A tryptophan on a helix of Ribonuclease 3, an enzyme that cleaves double-stranded RNA, is the landmark of this site. Polar side chains surround its large indole ring, and a second helix nearby runs out to the valine that ends the target chain. The binder is an antibody Fv, with a heavy chain (HC) and a light chain (LC).

Target sequence: MLKKFITQYWEKLAKSMLDPPQDPKTSLQEWTQKNKLPLPEYELVKQTGPAHNPEFTISVCIEDYGKVSACASSKKIAEQKAAELMLEKIGKDASV

Starting design: VH: EVQLQESGTELVKPGASVKISCKASGYDSNSDYFHWVKQRPEQGLEWIGYIFSFFGYTKYNEKFKVKATLTADQSSSTAYMQLNSLTSEDSAVYFCKRNNALNKYLNYWGQGTTLTVSS VL: DIELTQSPSSLSASLGGKVTITCKASQDISNYFGWYQHKPGKGPRLLIHYASSLRPGIPSRFRGSGSGRDYSFSISNLEGGDIATYYCLQTESPHTFGGGTKLEIK

Structure prediction before any mutation:
């Protein structure tokens, strides 16, 4: 009886942890695909700063959810930040 | 009819933990935001945070980041809030709120869970 | 944190009358803003989404307006069922509520 309770508790906890946090860009794409929404579209808006210390500004757009932008020292990091901001923007719209 | 059923009234001792549940019904979605809101008579309504059901993304009010832990079980459409290290300041009514990322008009609240922390 | 200054804190009005409640944000919140009705023993009820959009099923005698930092809410043709506390909410980050307005009807 105690062993079964402990086993059930561990199984429930393991299920909540089976899907470890994913990269925001991947998460956003999977969400749009699962729900048959238009895919996120990323665009380099501008690149500034000196060659040894560049700053990339990337936007992400999802039809009906709008556009957000983020800045970072690499395109990949800027895309990840933009995707995270988009997830938060969707939350702002939905949470009122 | 959409319903959010919160766990019942809780009476707990200081220093303990409690886990409040919020079971959703009426529509199925993988894209729900479950929020928690604290109500005290003289402090109004305070937003605690949310969990997004699709992949468990959480966002917390910094005031509650240590006090509260938000989880969800997609298979049962149930959100949970665990409150730790309880004090009399945690005595309040706690509401869950269900919003949806795909339909802005889906906005529903539970009836509230009264928590009393008494020594 | 973004403060929402809601005014007045209480109101008393007559059946069939009109009331207006205001909410001022400490900074621009880009219309991530709504109005809630709260009656004792029940969960809050969203009336107005995105500053001015009525939720389906809410009577048009409830109105919201404003943008930026200044938001307004009115109820026309007051009914006994409108006795409640009303709250504004902003969802920029962190989410914050106004202090509430307790409405009584004579």
């Amino acid at each position: 009886m105690l062993k079964k309770f402990i086993t059930q508790y561990w199984e429930k906890l393991a299920k909540s942890m089976l899907d470890p946090p994913q990269d925001p860009k991947t998460s956003l794409q999977e969400w749009t695909q699962k729900n048959k929404l238009p895919l996120p579209e990323y665009e380099l808006v501008k690149q500034t700063g000196p060659a040894h210390n560049p700053e990339f500004t990337i936007s992400v757009c999802i039809e009906d959810y709008g556009k957000v932008s983020a800045c970072a020292s690499s395109k990949k990091i800027a895309e990840q930040k933009a995707a995270e901001l988009m997830l938060e923007k969707i939350g702002k719209d939905a949470s009122v | 009819e959409v319903q959010l059923q919160e766990s019942g009234t809780e009476l707990v001792k200081p220093g303990a933990s409690v886990k409040i549940s919020c079971k959703a019904s009426g529509y199925d979605s993988n894209s729900d935001y479950f929020h928690w809101v604290k109500q005290r008579p003289e402090q109004g309504l305070e937003w605690i945070g949310y969990i997004f059901s699709f992949f468990g993304y959480t966002k917390y009010n910094e005031k509650f980041k240590v006090k509260a832990t938000l989880t969800a079980d997609q298979s049962s459409s149930t959100a949970y809030m665990q409150l730790n290290s309880l004090t009399s300041e945690d005595s309040a009514v706690y509401f869950c709120k269900r919003n949806n990322a795909l339909n802005k008009y889906l906005n529903y609240w539970g009836q509230g869970t009264t928590l009393t922390v008494s020594s | 944190d973004i403060e929402l200054t809601q005014s007045p804190s209480s109101l008393s009005a007559s059946l069939g009358g009109k009331v207006t409640i205001t909410c001022k944000a400490s900074q621009d919140i880009s219309n991530y803003f709504g109005w809630y009705q709260h009656k004792p023993g029940k969960g809050p009820r969203l009336l107005i989404h995105y500053a001015s959009s009525l939720r389906p099923g809410i009577p048009s005698r409830f109105r919201g307006s404003g943008s930026g930092r200044d938001y307004s809410f009115s109820i026309s043709n007051l009914e006994g069922g409108d006795i409640a506390t009303y709250y504004c909410l902003q969802t920029e980050s962190p989410h914050t509520f106004g202090g509430g307005t307790k409405l009584e009807i004579k």

All structures and binding outcomes here are computer predictions, not measurements. Numbering runs sequentially along each chain, and residues without an HC or LC label belong to the target.

At the start, the HC loops gather around Trp31, while both chains enclose the tail from Lys92 to Val96. Each trial makes substitutions in the template, the best design so far, and is compared with it.

Trial 1, HC Asn30Ile/LC Phe33Leu, underperforms the template in silico. HC Asn30 in CDR-H1 hydrogen-bonds to Asn35, whereas isoleucine can only lie against Lys34 and Asn35. LC position 33 grazes Val96 with either side chain. Leaving a polar amide without its partner is a plausible cost, although the two substitutions cannot be separated.

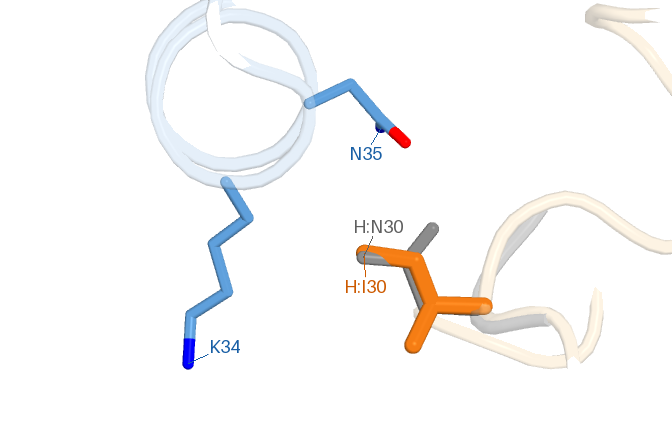
HC Asn30Ile beside target Lys34 and Asn35, with the old side chain in gray, the new one in orange and target residues in blue. These views use one predicted model apiece and draw its polar contacts as dashes; a bond that most other predictions lack is treated as absent in the text.

With HC Ser31Asn/HC Leu102Thr, trial 2 underperforms by a wide margin in silico. Asparagine keeps the serine's hydrogen bond to Trp31 and adds one to Asn35. In CDR-H3, HC Leu102 spans Trp31, Asn35 and Leu37, but the shorter, more polar threonine no longer reaches Leu37. Reduced hydrophobic cover may outweigh the extra bond.

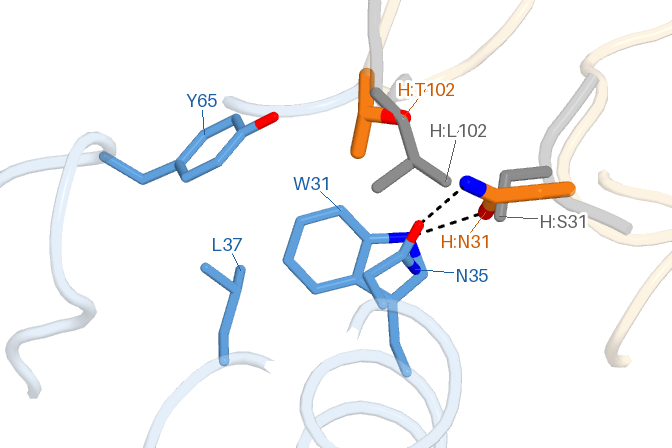
HC Ser31Asn/HC Leu102Thr with target Trp31, Asn35, Leu37 and Tyr65.

Trial 3 makes LC Glu92Met and draws level in silico, so the template stays. The CDR-L3 glutamate forms a salt bridge with Lys92, and methionine packs against that lysine instead. Lysine offers both a charged tip and a hydrocarbon stem, and either kind of contact seems to serve here.

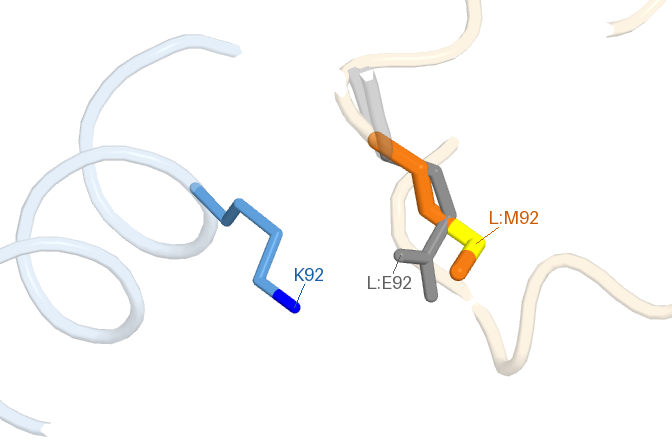
LC Glu92Met next to target Lys92.

HC Leu102Phe, in trial 4, underperforms in silico. Phenylalanine touches the same Trp31, Asn35 and Leu37 as leucine, but neighboring HC Ala101 loses its packing on Trp31. Together with the threonine variant, this suggests that the position depends on a close fit, which a larger hydrophobic group does not necessarily improve.

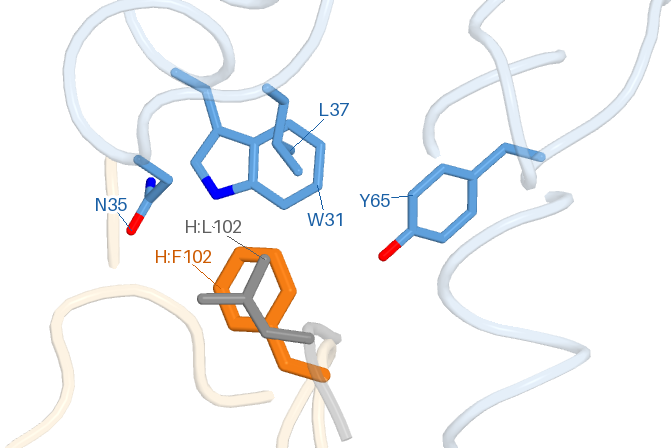
HC Leu102Phe among target Trp31, Asn35, Leu37 and Tyr65.

Trial 5 combines HC Tyr33Phe/LC Thr91Val, outperforms in silico and becomes the template. Each substitution removes a hydroxyl that bonds to target backbone, at Gly91 and Lys92 respectively. HC Phe33 retains the packing on Gly91 and Ala94 and adds Ile90, while LC Val91 still rests on Ser95 and Val96. A buried hydroxyl must repay the cost of leaving water, so nonpolar groups may suit these spots better. The gain belongs to the pair.

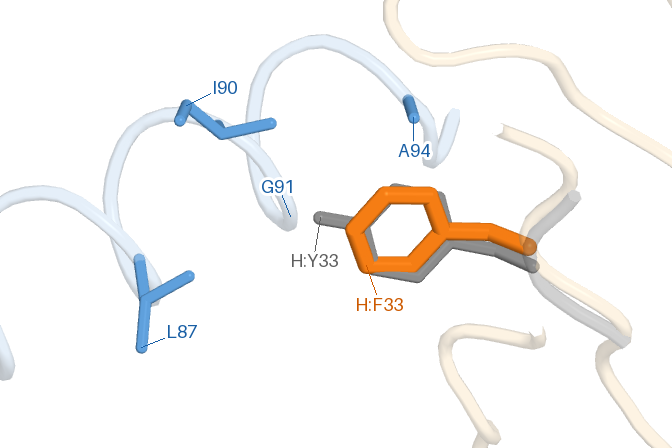
HC Tyr33Phe with target Leu87, Ile90, Gly91 and Ala94.

In trial 6, HC Asn30Thr/LC Val91Thr underperforms the template in silico. LC Thr91 restores the hydrogen bond to the Lys92 backbone, while HC Thr30 gives up the bond to Asn35 and leans on Lys34. Either substitution could be responsible, but recovering the backbone bond is not enough to carry the pair.

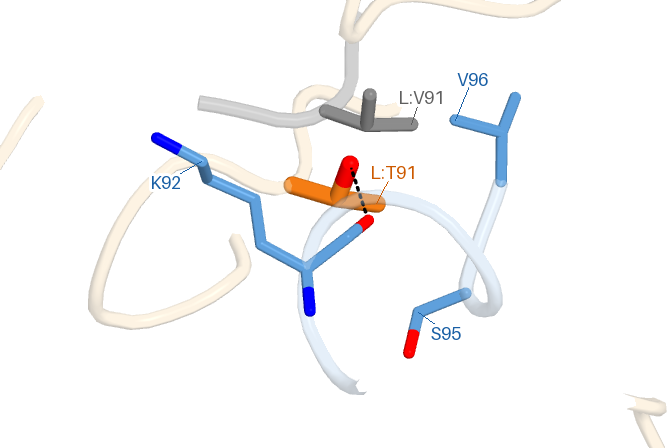
LC Val91Thr near target Lys92, Ser95 and Val96.

Trial 7, HC Ala101Leu/LC His49Tyr, heavily underperforms in silico. The small CDR-H3 alanine sits against Trp31 while its backbone hydrogen-bonds to Tyr65. Leucine keeps Trp31 and reaches Ile90, but the Tyr65 bond disappears, and HC Phe33 loses Ile90 and Ala94. Framework position LC 49 contacts Val96 before and after. Crowding by leucine is a reasonable, unproven explanation.

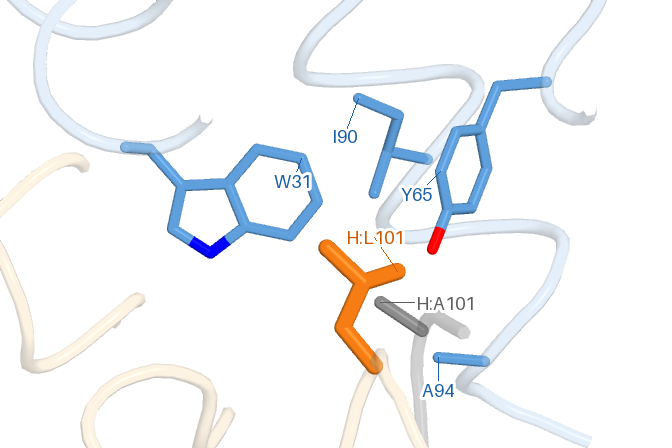
HC Ala101Leu with target Trp31, Tyr65, Ile90 and Ala94.

For trial 8 the substitution is HC Phe54Tyr, and it underperforms in silico. This CDR-H2 phenylalanine lies across Glu30, Trp31 and Lys34, of which tyrosine keeps only Trp31. HC Phe55 picks up a Trp31 contact, evidently without compensating. The added hydroxyl probably keeps the ring from settling along the helix.

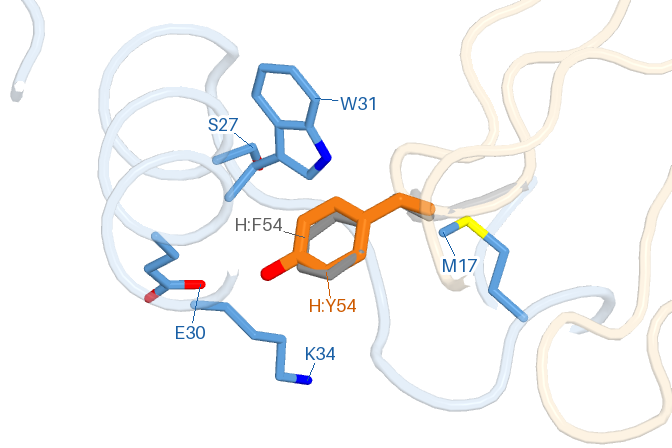
HC Phe54Tyr with target Met17, Ser27, Glu30, Trp31 and Lys34.

HC Tyr50Val/HC Phe52Pro makes trial 9 underperform severely in silico. In the template, HC Tyr50 rests on Gly91, and HC Phe52 bridges Trp31 and Leu87. Neither replacement keeps a stable target contact, and HC Phe54 loses Glu30 and Lys34 as well. Removing two rings likely leaves a gap, and proline may also distort CDR-H2.

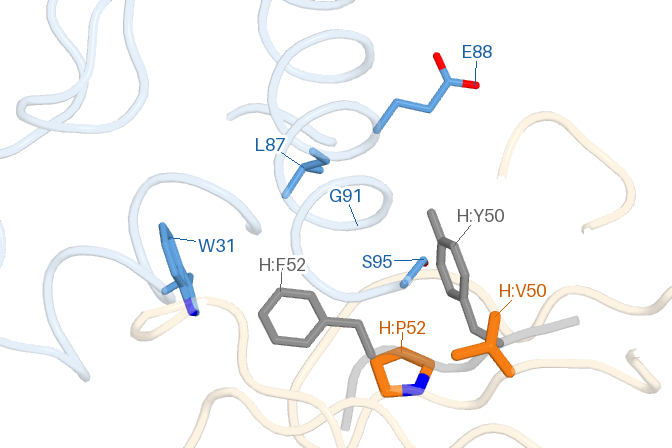
HC Tyr50Val/HC Phe52Pro with target Trp31, Leu87, Glu88, Gly91 and Ser95.

Trial 10 brings HC Ser31Ile/HC Phe54Met and greatly underperforms in silico. HC Ser31, which in this template bonds to Trp31 and Asn35, becomes an isoleucine that only brushes Leu87. Methionine abandons the phenylalanine's patch, and its backbone bonds to Glu84 as the binder changes pose. Losing a polar anchor and a flat ring together appears to release the hold on the Trp31 helix.

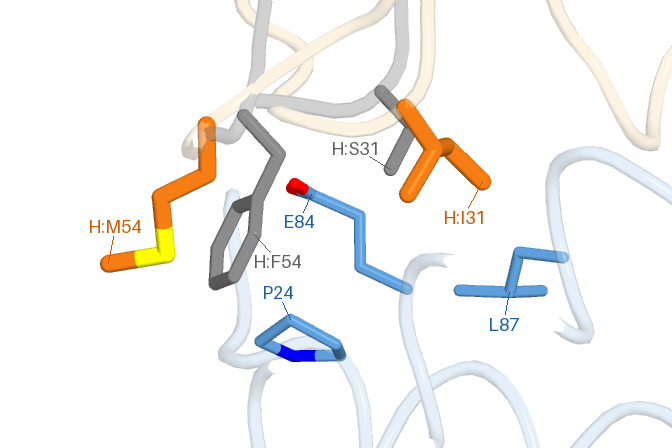
HC Ser31Ile/HC Phe54Met with target Pro24, Glu84 and Leu87.

In trial 11, HC Phe52His/HC Phe54Leu underperforms sharply in silico. Histidine leaves Trp31 and Leu87 for Ile90 and Gly91, bonding to the Ile90 backbone, while leucine hardly meets Trp31 and Lys34. The binder shifts, moving HC Phe33 onto Lys92 and Asp93. A new hydrogen bond seems a poor exchange for broad aromatic packing around the tryptophan.

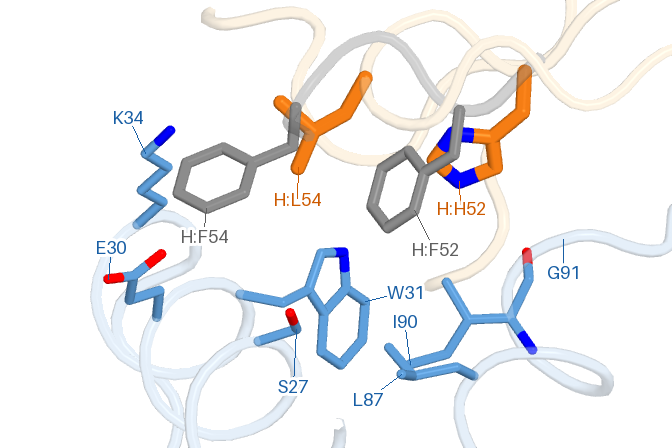
HC Phe52His/HC Phe54Leu with target Ser27, Glu30, Trp31, Lys34, Leu87, Ile90 and Gly91.

Trial 12, LC Phe33Tyr, matches the template in silico and is not carried forward. Both rings make only glancing contact with Val96, so the hydroxyl presumably has little at the interface to help or disturb.

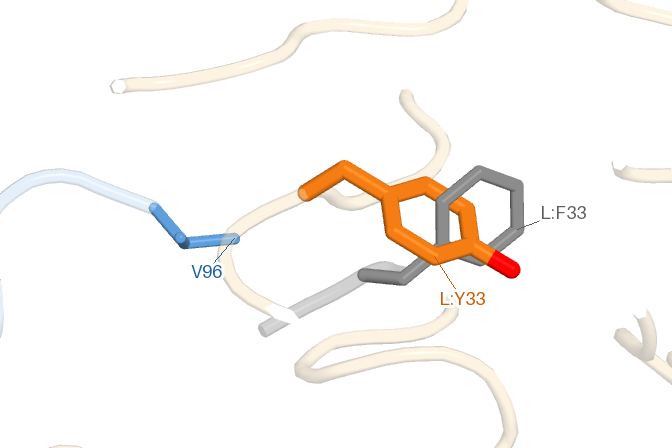
LC Phe33Tyr near target Val96.

With HC Tyr57Trp/LC His95Gln, trial 13 outperforms in silico and gives the new template. HC Tyr57 in CDR-H2 hydrogen-bonds to Glu88, whereas the broader tryptophan spreads over Gln22, Ser27 and Leu87. In CDR-L3, glutamine turns a marginal contact with Ser95 into a hydrogen bond. HC Ala101 loses Trp31 and Tyr65, yet wider packing, the new bond or both apparently more than compensate.

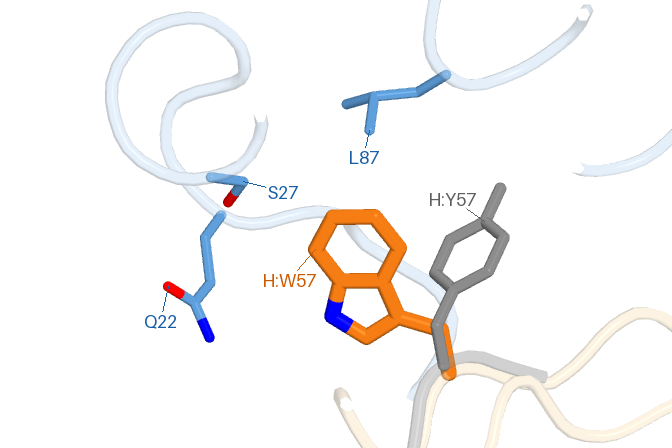
HC Tyr57Trp with target Gln22, Ser27 and Leu87.

Trial 14 introduces HC Tyr50Arg/LC Gly34Asp, which underperforms in silico. HC position 50 trades light contact with Gly91 and Ser95 for a faint one with Glu88, forming no salt bridge. LC position 34, in CDR-L1, goes from skimming Val96 to skimming Ser95. The pose moves, and HC Ser31 loses its bond to Asn35. Charges without good partners may be hard to accommodate so near the tail.

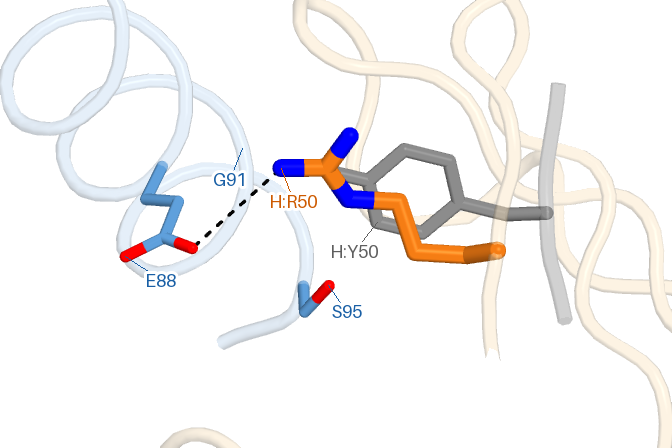
HC Tyr50Arg with target Glu88, Gly91 and Ser95.

The design in trial 15, HC Asn30His/LC Tyr32Gly, underperforms in silico. In this template HC Asn30 bonds to Trp31 and the Lys34 backbone, and histidine keeps only the packing on Lys34. LC Tyr32 in CDR-L1 covers Lys92, Asp93 and Val96 and bonds to Asp93, nearly all of which glycine forfeits. Both ends of the interface lose interactions, so either could account for the result.

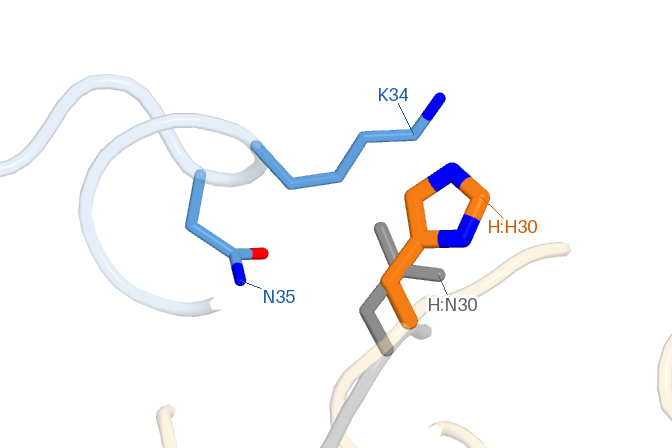
HC Asn30His beside target Lys34 and Asn35.

HC Ser53Thr, in trial 16, outperforms in silico and is adopted as the template. Neither side chain has a lasting target contact. Elsewhere, HC Ala101 regains Trp31 and Tyr65, and HC Asn30 switches from Trp31 and Lys34 back to Asn35. The branched threonine might steady CDR-H2, but direct contacts do not explain the gain.

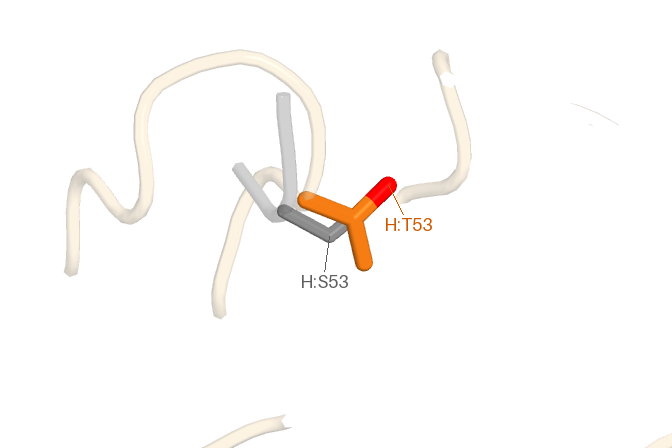
HC Ser53Thr, with no target residue close enough to be drawn.

Trial 17, HC Ser31Asn/HC Leu106Ala, ties with the template in silico and does not replace it. Asparagine makes the same bonds to Trp31 and Asn35 as serine, and HC position 106 stays off the target. HC Asn30 loses its Asn35 bond, while new contacts appear at Lys15. This tolerance of asparagine points toward HC Leu102Thr as the liability in trial 2, although the templates differ.

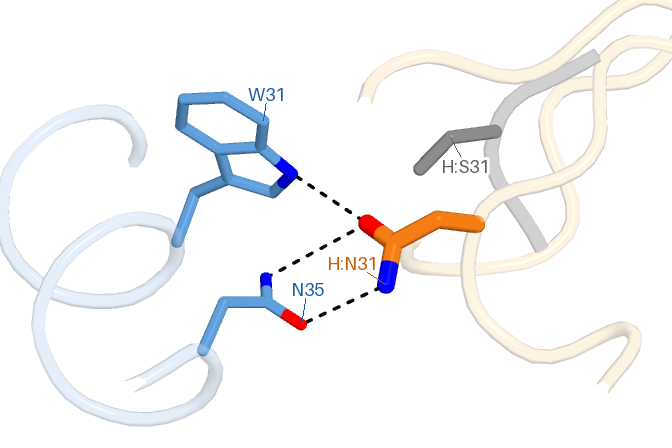
HC Ser31Asn with target Trp31 and Asn35.

The best design overall comes from trial 16 and carries HC Tyr33Phe/HC Ser53Thr/HC Tyr57Trp/LC Thr91Val/LC His95Gln. It far outperforms the starting design in silico, and its interface is predicted with confidence.

Final design: VH: EVQLQESGTELVKPGASVKISCKASGYDSNSDFFHWVKQRPEQGLEWIGYIFTFFGWTKYNEKFKVKATLTADQSSSTAYMQLNSLTSEDSAVYFCKRNNALNKYLNYWGQGTTLTVSS VL: DIELTQSPSSLSASLGGKVTITCKASQDISNYFGWYQHKPGKGPRLLIHYASSLRPGIPSRFRGSGSGRDYSFSISNLEGGDIATYYCLQVESPQTFGGGTKLEIK

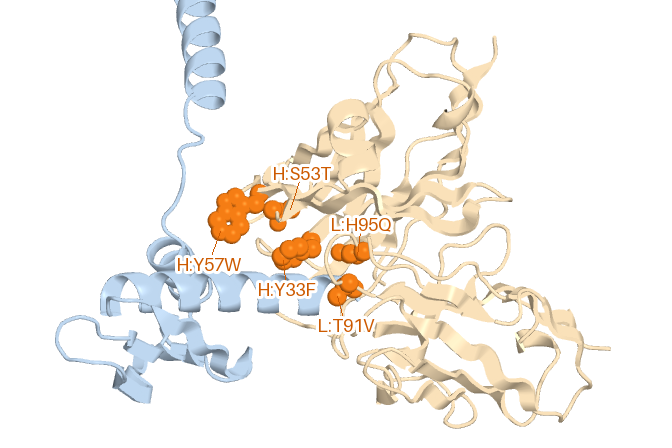
The whole final complex, with the target in pale blue, the binder in pale orange and side chains that differ from the start as orange spheres.

The predictions favor a binder that holds both the Trp31 helix and the tail. Around Trp31, they prefer phenylalanine at HC 54, a small residue at HC 101 and leucine at HC 102, reaching Leu37. Compact polar side chains supply the hydrogen bonds to Trp31 and Asn35: asparagine at HC 30, and serine or asparagine at HC 31. In the same region, phenylalanine at HC 52 is best retained, and threonine is favored at HC 53.

Along the second helix and tail, the favored combinations place HC Trp57 against Leu87, HC Phe33 over Gly91 and Ala94, and LC Val91 against Val96, with LC Gln95 bonding to Ser95. LC Tyr32 covers Lys92 and Asp93, while HC Lys97, HC Asn107 and LC Tyr36 bond to the tail's backbone throughout the starting and final interfaces, though these three are untested. LC 92 accepts glutamate or methionine.

The predictions weigh against stripping rings from CDR-H2, adding a hydroxyl at HC 54, enlarging HC 101 or HC 102, and placing unpartnered charges near the tail. Several of these preferences rest on paired substitutions, but together they favor closely fitted nonpolar surfaces edged by well-placed hydrogen bonds.